# Reading a nanobody interface, one variant at a time

Our target is a DUF86 domain-containing protein from Promicromonosporaceae.

Target sequence: MTPRTGRLLRDLVDHADAASRLVSRGRTAYDADEMLRYAGEDLLIRLGEAVARIDRDDSSFVDQHPDLGLRRLKDARNLVAHGYDVVDPAIVWTILERHLPMVADRVRRLLDGPARPGGA

Starting nanobody, numbered sequentially along the chain: EVQLVESGGGLVQAGGSLRLSCAASGFTDSDLQMGWYRQAPGKQRVVVASIYVWDFTKYANSVKGRFTISRDNAKNTVYLQMNSLKPEDTAVYYCARRSQYRDRTYRSWGQGTQVTVSS

Computed backbone of the complex, before any changes:
């Protein structure tokens, strides 16, 4: 893993943390507030953009770690970003609430592995 | 270019089951959505079931609880399990795929497979 890939993965985790704060507002608030739905879509775009940059800079990394779910984030960004129709808010919510935390946890474990020098 | 090939249609008695398959070929950067549509004689083609990223699924109200869409990404194939079939389910069933290649979105259709449910 290159240092740049590591930075992009940390950016992804930061966006996932923001998404967690959005999700903590609850589904009812999300459904009632168009601005929260825009924020959810923007977060998916940012998450997928981080993956697209990794795929460009370190082309084997995403394929070597299929269990992280990074390609699924890229696909989710493409669904939102290439708007031929309005994306169903339930799909966006389900990704942010259910799937993204698992991706973020896997990425955190990768970043915090035993090869982390000099820490304390 | 994406090609879609449906199979599994046929004649079945009411209450019976069929499983439709849709094999996809060709290269894409991303599969955004795959789905099954049907067209009864003299009617418009309507959506029956859709599958999205992370296998998020949606169904037409008329088939909820009876039909199940699924996929096998390793085989690039989408399935429609149809249970408790009714004569009203008689139609040509089409597989459709919305995909992205080089930042452009494409929609592809299969040739269709006939499903006939006799009373």
């Amino acid at each position: 893993m290159t240092p740049r890939t590591g930075r992009l993965l940390r950016d992804l985790v930061d966006h996932a943390d923001a998404a967690s704060r959005l999700v903590s507002r609850g589904r009812t608030a999300y459904d009632a507030d168009e601005m929260l739905r825009y924020a959810g879509e923007d977060l998916l775009i940012r998450l997928g953009e981080a993956v697209a940059r990794i795929d460009r800079d370190d082309s084997s990394f995403v394929d070597q770690h299929p269990d992280l779910g990074l390609r699924r984030l890229k696909d989710a960004r493409n669904l939102v970003a290439h708007g031929y129709d309005v994306v169903d808010p339930a799909i966006v919510w389900t990704i942010l609430e259910r799937h993204l935390p698992m991706v973020a946890d896997r990425v955190r474990r990768l970043l915090d592995g035993p090869a982390r020098p000099g820490g304390a | 270019e994406v090609q879609l090939v449906e199979s599994g249609g046929g004649l079945v008695q009411a209450g019976g089951s069929l499983r439709l398959s849709c094999a996809a070929s060709g290269f894409t950067d991303s599969d955004l959505q795959m789905g099954w549509y049907r067209q009864a004689p003299g009617k418009q083609r309507v959506v029956v079931a859709s599958i999205y990223v992370w296998d998020f699924t949606k169904y037409a109200n008329s088939v909820k609880g009876r039909f199940t869409i699924s996929r096998d990404n390793a085989k690039n194939t989408v399935y429609l399990q149809m249970n408790s079939l009714k004569p009203e389910d008689t139609a040509v069933y089409y597989c459709a795929r919305r995909s992205q290649y080089r930042d452009r979105t494409y929609r592809s259709w299969g040739q269709g497979t006939q499903v006939t449910v006799s009373s």

The structures are predictions, and each verdict on binding is computed from them rather than measured.

## Where the loops meet the target's helices

Let's begin with V53W in the binder's CDR2, where valine rests against the target's D75 and A76. This substitution is predicted to weaken binding greatly, and the variant has no reliable placement on the target. Tryptophan probably needs more room than this spot against the helix allows. The starting design remains the parent, the sequence we build on.

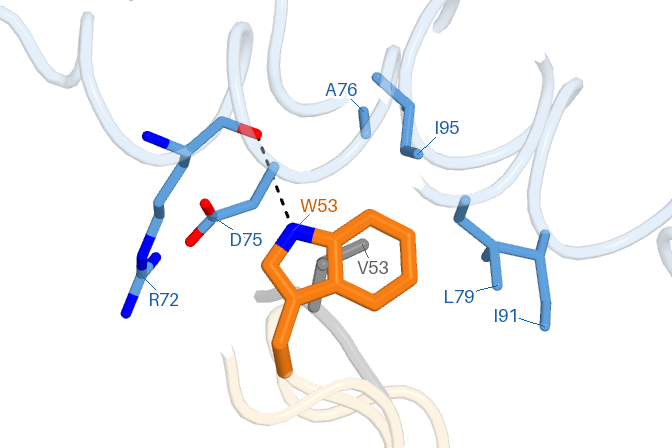
V53W near target D75, A76 and I95, with the old side chain gray, the new one orange and target residues blue. These views use one predicted model apiece and draw its polar contacts as dashes; the text follows the consensus of the predictions, so the two can differ.

Now take two substitutions together, L32Y in CDR1 and T105S in CDR3. The leucine lies against target N78 and L79, while the threonine just grazes target H82. The pair is predicted to improve binding, and both enter the parent. Y32 keeps the leucine's partners and adds target D75 and H82, S105 settles against that same histidine, and binder S30 gains a hydrogen bond to target N78. Tyrosine's broad ring may cover the helix better, but we cannot divide the credit.

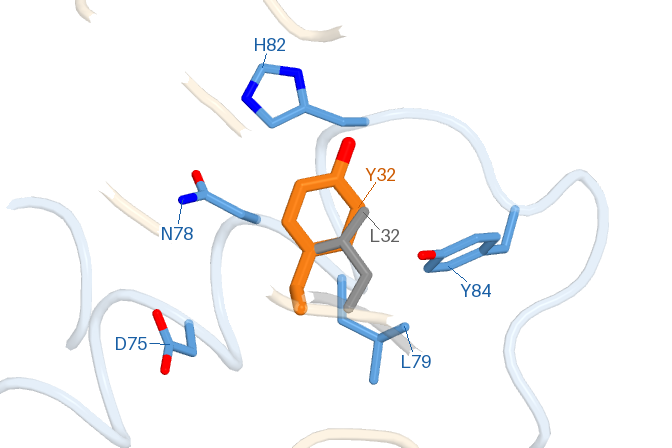
L32Y beside target D75, N78, L79 and H82.

Our next variant combines Y32M with W54V. It replaces that tyrosine and a CDR2 tryptophan that touches target R72, L73, I95 and H99. Binding is predicted to be severely impaired, and no dependable pose emerges. Removing both aromatic side chains probably strips away much of the contact surface, though either substitution could be responsible.

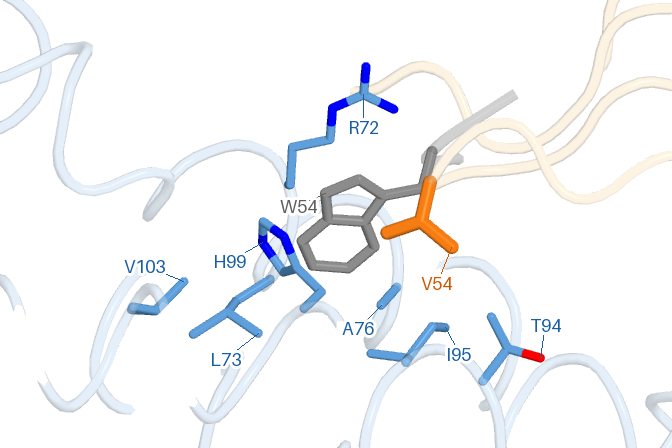
W54V among target R72, L73, I95 and H99.

What about Q100T with S105G, both in CDR3? In the parent, Q100 leans on target N78 and hydrogen-bonds to it, and S105 touches target H82. Together they are predicted to weaken binding sharply, so we keep neither. The variant cannot be placed with confidence. Shorter side chains may fail to reach the helix, but this pair alone cannot tell us which loss matters.

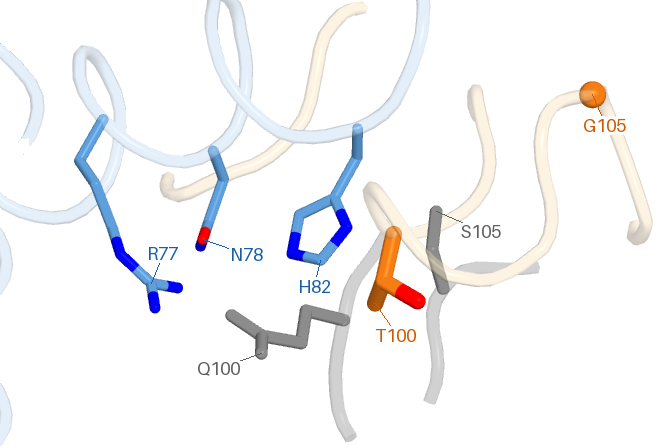
Q100T and S105G near target R77, N78 and H82, with the variant laid onto the parent's pose.

Back in CDR2, W54L alone puts leucine where tryptophan meets target R72, L73, I95 and H99. It is predicted to impair binding severely, leaving no trustworthy pose. Leucine is hydrophobic too, so that property seems insufficient. The site probably needs the broad, flat indole ring to span these residues.

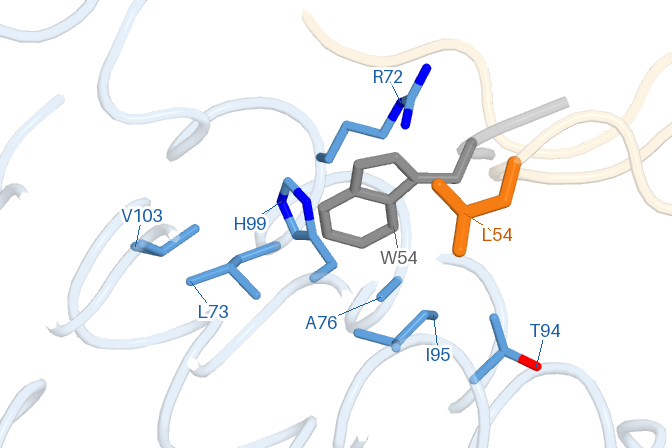
W54L with target R72, L73, I95, H99 and V103.

Consider Q100M, which replaces the glutamine hydrogen-bonded to target N78. This one is predicted to strengthen binding, and we carry it forward. Methionine gives up the hydrogen bond but lies against both N78 and H82 of the target, while binder F56 picks up target H99. A flexible, nonpolar chain of similar length may gain more from packing than glutamine does from a bond that water can also supply.

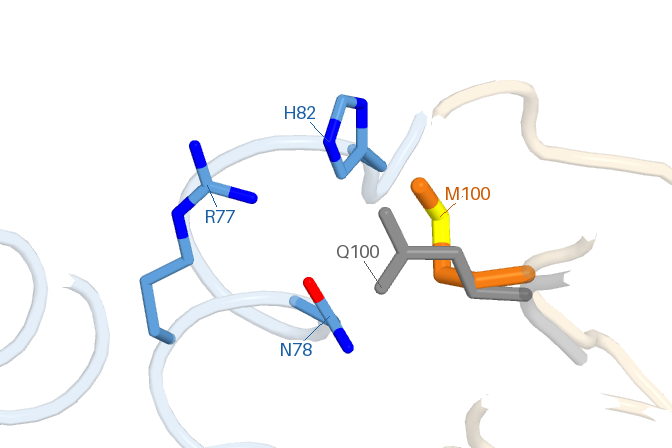
Q100M alongside target R77, N78 and H82.

With W54T, a small polar residue replaces the tryptophan lying across target R72, L73, I95 and H99. The prediction is for much weaker binding, so W54 stays. There is no credible pose to inspect, but threonine presumably cannot cover the surface that the indole does.

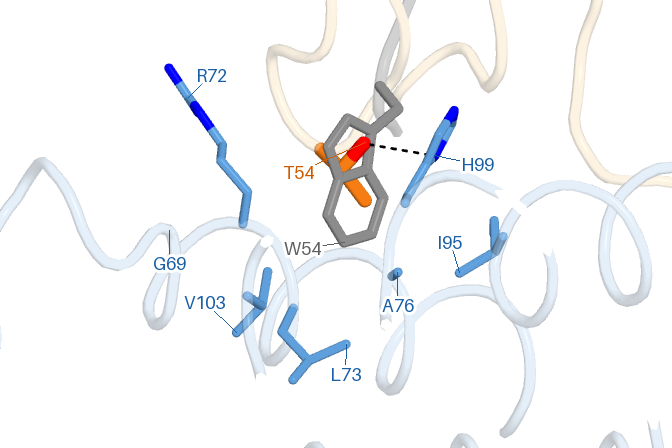
W54T surrounded by target R72, L73, I95 and H99.

## CDR1, CDR2 and the surrounding surface

Y32K brings a positive charge to where the current parent's tyrosine touches target N78, L79 and H82. It is predicted to impair binding, and we leave it behind. The lysine finds no lasting partner, and the binder shifts. Its D31 now forms a salt bridge with target R72, and its Q33 touches target D75 and hydrogen-bonds to that residue's backbone. Meanwhile, binder S30 loses its hydrogen bonds to target D75 and N78, and binder K58 loses its salt bridge to target D88. The tyrosine may therefore help hold the whole binder in register.

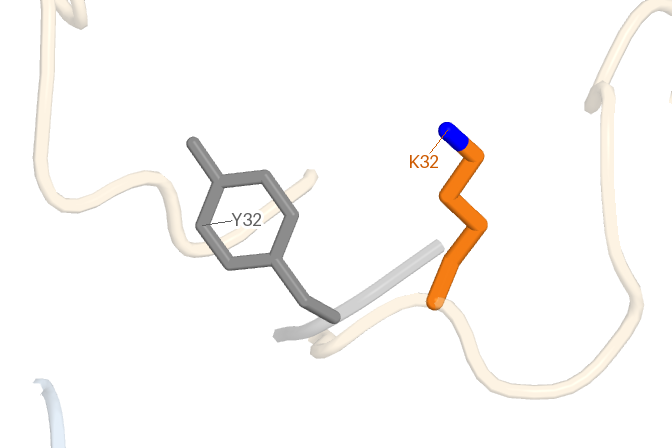
Y32K with the parent laid onto the new pose and no target residue near enough to draw.

Turn to F56I in CDR2, where phenylalanine contacts target I91, T94, I95 and H99. The substitution is predicted to improve binding and joins the parent. Isoleucine itself touches only target T94 and H99, but look at the rest of the binder. V53 reaches target I95, W54 reaches target V103, and R98 forms a salt bridge with target D85. The benefit may come from how the surrounding residues settle.

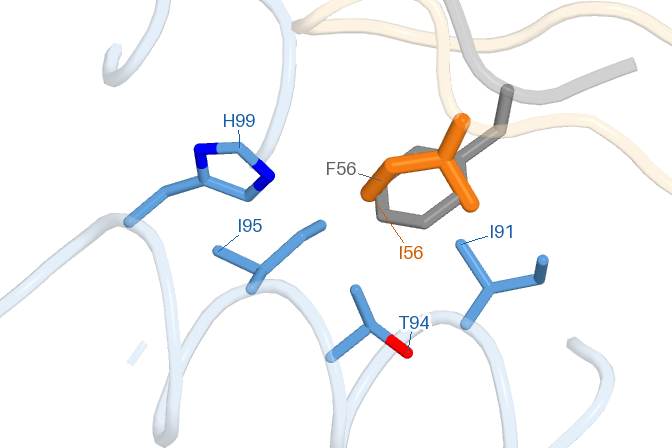
F56I facing target I91, T94, I95 and H99.

Next we pair W54N with M100Y. The tryptophan now spans target R72, L73, I95, H99 and V103, and the methionine covers target N78 and H82. This variant is predicted to weaken binding drastically, and its position on the target is unresolved. Given the earlier single substitutions, losing W54 could be explanation enough, so we learn little about tyrosine at binder position 100.

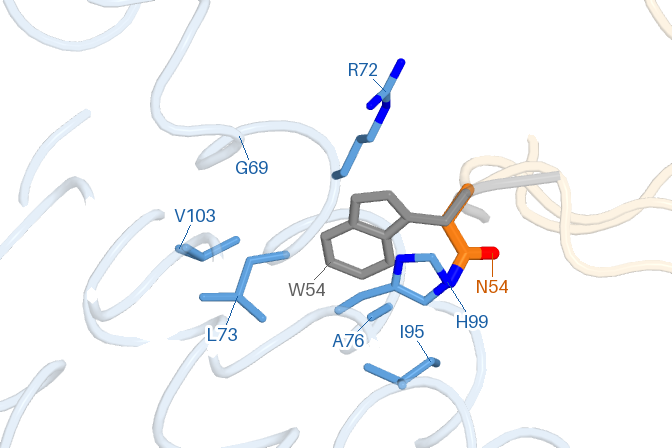
W54N near target R72, L73, I95, H99 and V103, with the variant superimposed on the parent's pose.

Y106V changes a CDR3 tyrosine that has no persistent contact with the target. Binding is predicted to be greatly impaired, and the parent stands. Valine makes no lasting contact either, yet the pose moves. Binder S30 loses its hydrogen bond to target D75, binder Y32 leaves target N78 and L79, and binder D31 comes close to the similarly negative target D75. Perhaps Y106 supports the loop's shape, although direct contacts cannot explain this result.

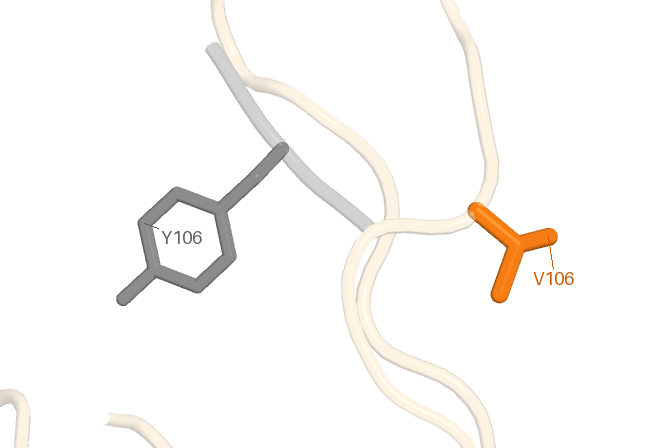
Y106V with the parent overlaid on the new pose and no target residue within drawing range.

## Around target D75 and N78

Here are S30Y and V53E together. In CDR1, S30 hydrogen-bonds to target D75 and N78, and in CDR2, V53 nestles against target D75, A76 and I95. The combination is predicted to weaken binding by a wide margin. Y30 touches target N78 and keeps that hydrogen bond, but loses the one to D75. E53 still meets target D75 and A76, setting one negative charge beside another, and binder W54 loses target V103. Repulsion is a plausible contributor, though both positions have changed.

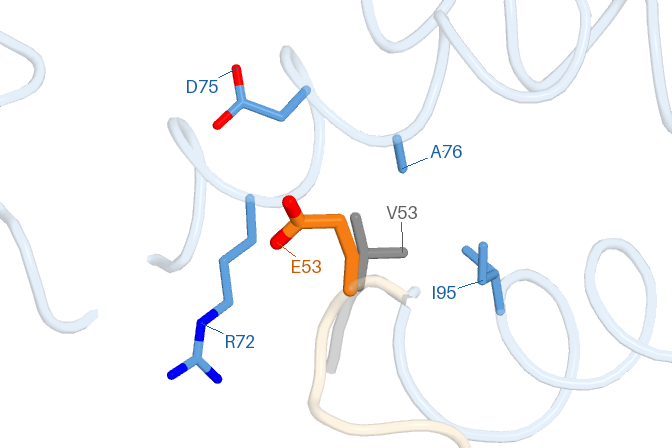
V53E next to target R72, D75, A76 and I95.

Now take S30Y alone, replacing the same serine bonded to target D75 and N78. It is predicted to impair binding, so serine stays. The ring lies against both target residues without hydrogen-bonding to either, which suggests that a small polar group suits them better. The predicted loss is milder than the pair's, implying that V53E adds a cost of its own.

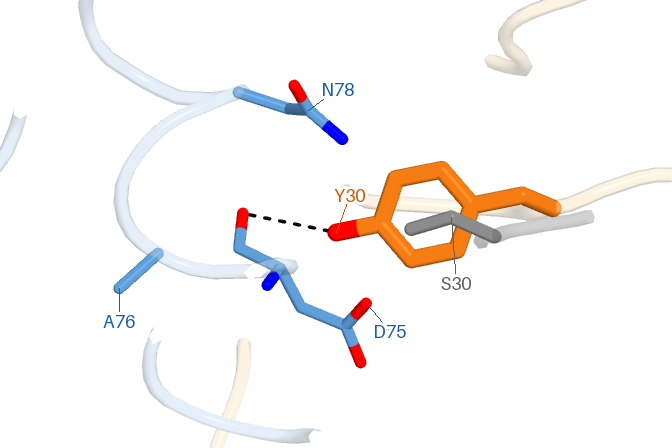
S30Y beside target D75, A76 and N78.

## From target L79 to H99

I56Y puts an aromatic ring where isoleucine touches target T94 and H99. Predicted binding is essentially unchanged, and the parent keeps isoleucine. Tyrosine contacts target A90, I91 and T94, while binder R98 loses its salt bridge to target D85. These gains and losses may cancel. Notice that we therefore cannot read F56I as a simple preference for smaller side chains.

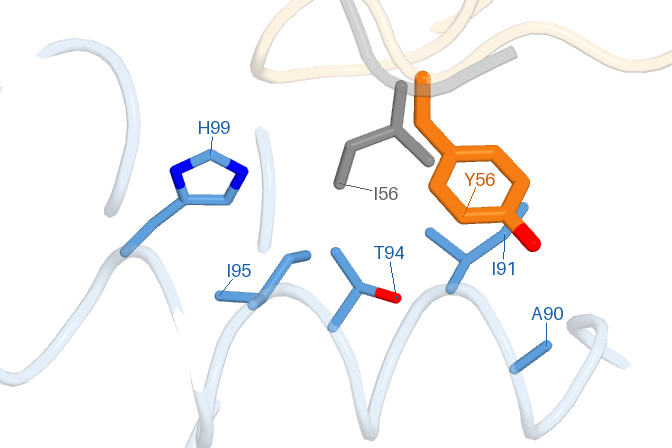
I56Y with target A90, I91, T94 and H99.

Nearby in CDR2, Y52W enlarges a ring that sits against target L79 and I91. It is predicted to weaken binding greatly, and we retain tyrosine. Tryptophan touches the very same residues, so the contacts offer no explanation. An awkward fit of the larger ring or the loss of the hydroxyl might be responsible.

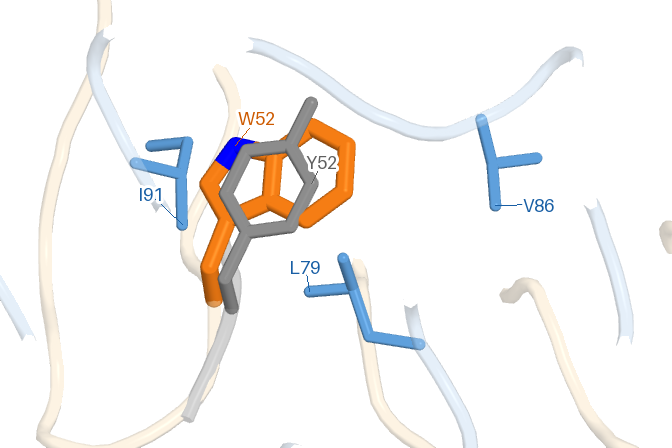
Y52W near target L79, V86 and I91.

In CDR3, S105G alters a serine that rests on target H82 and makes a backbone hydrogen bond with target Y84. Binding is predicted to stay about the same, and serine remains. Glycine only brushes the histidine and the hydrogen bond is no longer seen, so these contacts seem dispensable. That points toward Q100T as the trouble in the earlier pair, although the parent differs.

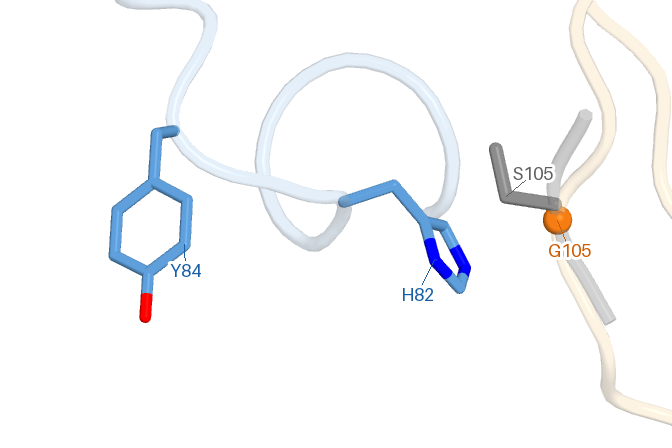
S105G beside target H82 and Y84.

## The interface as a whole

The best design in this series carries L32Y, F56I, Q100M and T105S. Together they are predicted to strengthen binding greatly over the start, and the interface is modelled with confidence.

Final sequence: EVQLVESGGGLVQAGGSLRLSCAASGFTDSDYQMGWYRQAPGKQRVVVASIYVWDITKYANSVKGRFTISRDNAKNTVYLQMNSLKPEDTAVYYCARRSMYRDRSYRSWGQGTQVTVSS

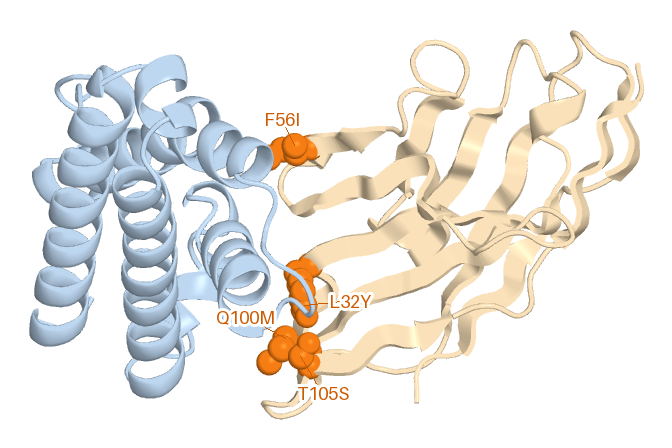
The final complex, with the target pale blue, the binder pale orange and side chains that differ from the start as orange spheres.

So what does this target want? In the binder's CDR2, the predictions favor the broad ring of W54 across target R72, L73, I95, H99 and V103, and every variant lacking it fares far worse. Beside it they favor compact, uncharged V53, and Y52 against target L79 and I91. Binder position 56 is more forgiving, with isoleucine preferred to phenylalanine and tyrosine about equal to isoleucine.

Along the target helix from D75 to H82, the predictions favor a small hydrogen-bonding side chain at binder position 30, tyrosine at 32 and flexible methionine at 100. Position 105 accepts serine or glycine. The model also pairs binder K58 and R98 with target D88 and D85, respectively, though no substitution tests those salt bridges directly.

Within the binder, the predictions argue against shrinking W54, putting tryptophan at 52 or 53, and placing tyrosine at 30 or lysine at 32. They probably also disfavor a negative charge beside target D75. And they favor keeping binder Y106, which appears to matter even without a lasting contact of its own.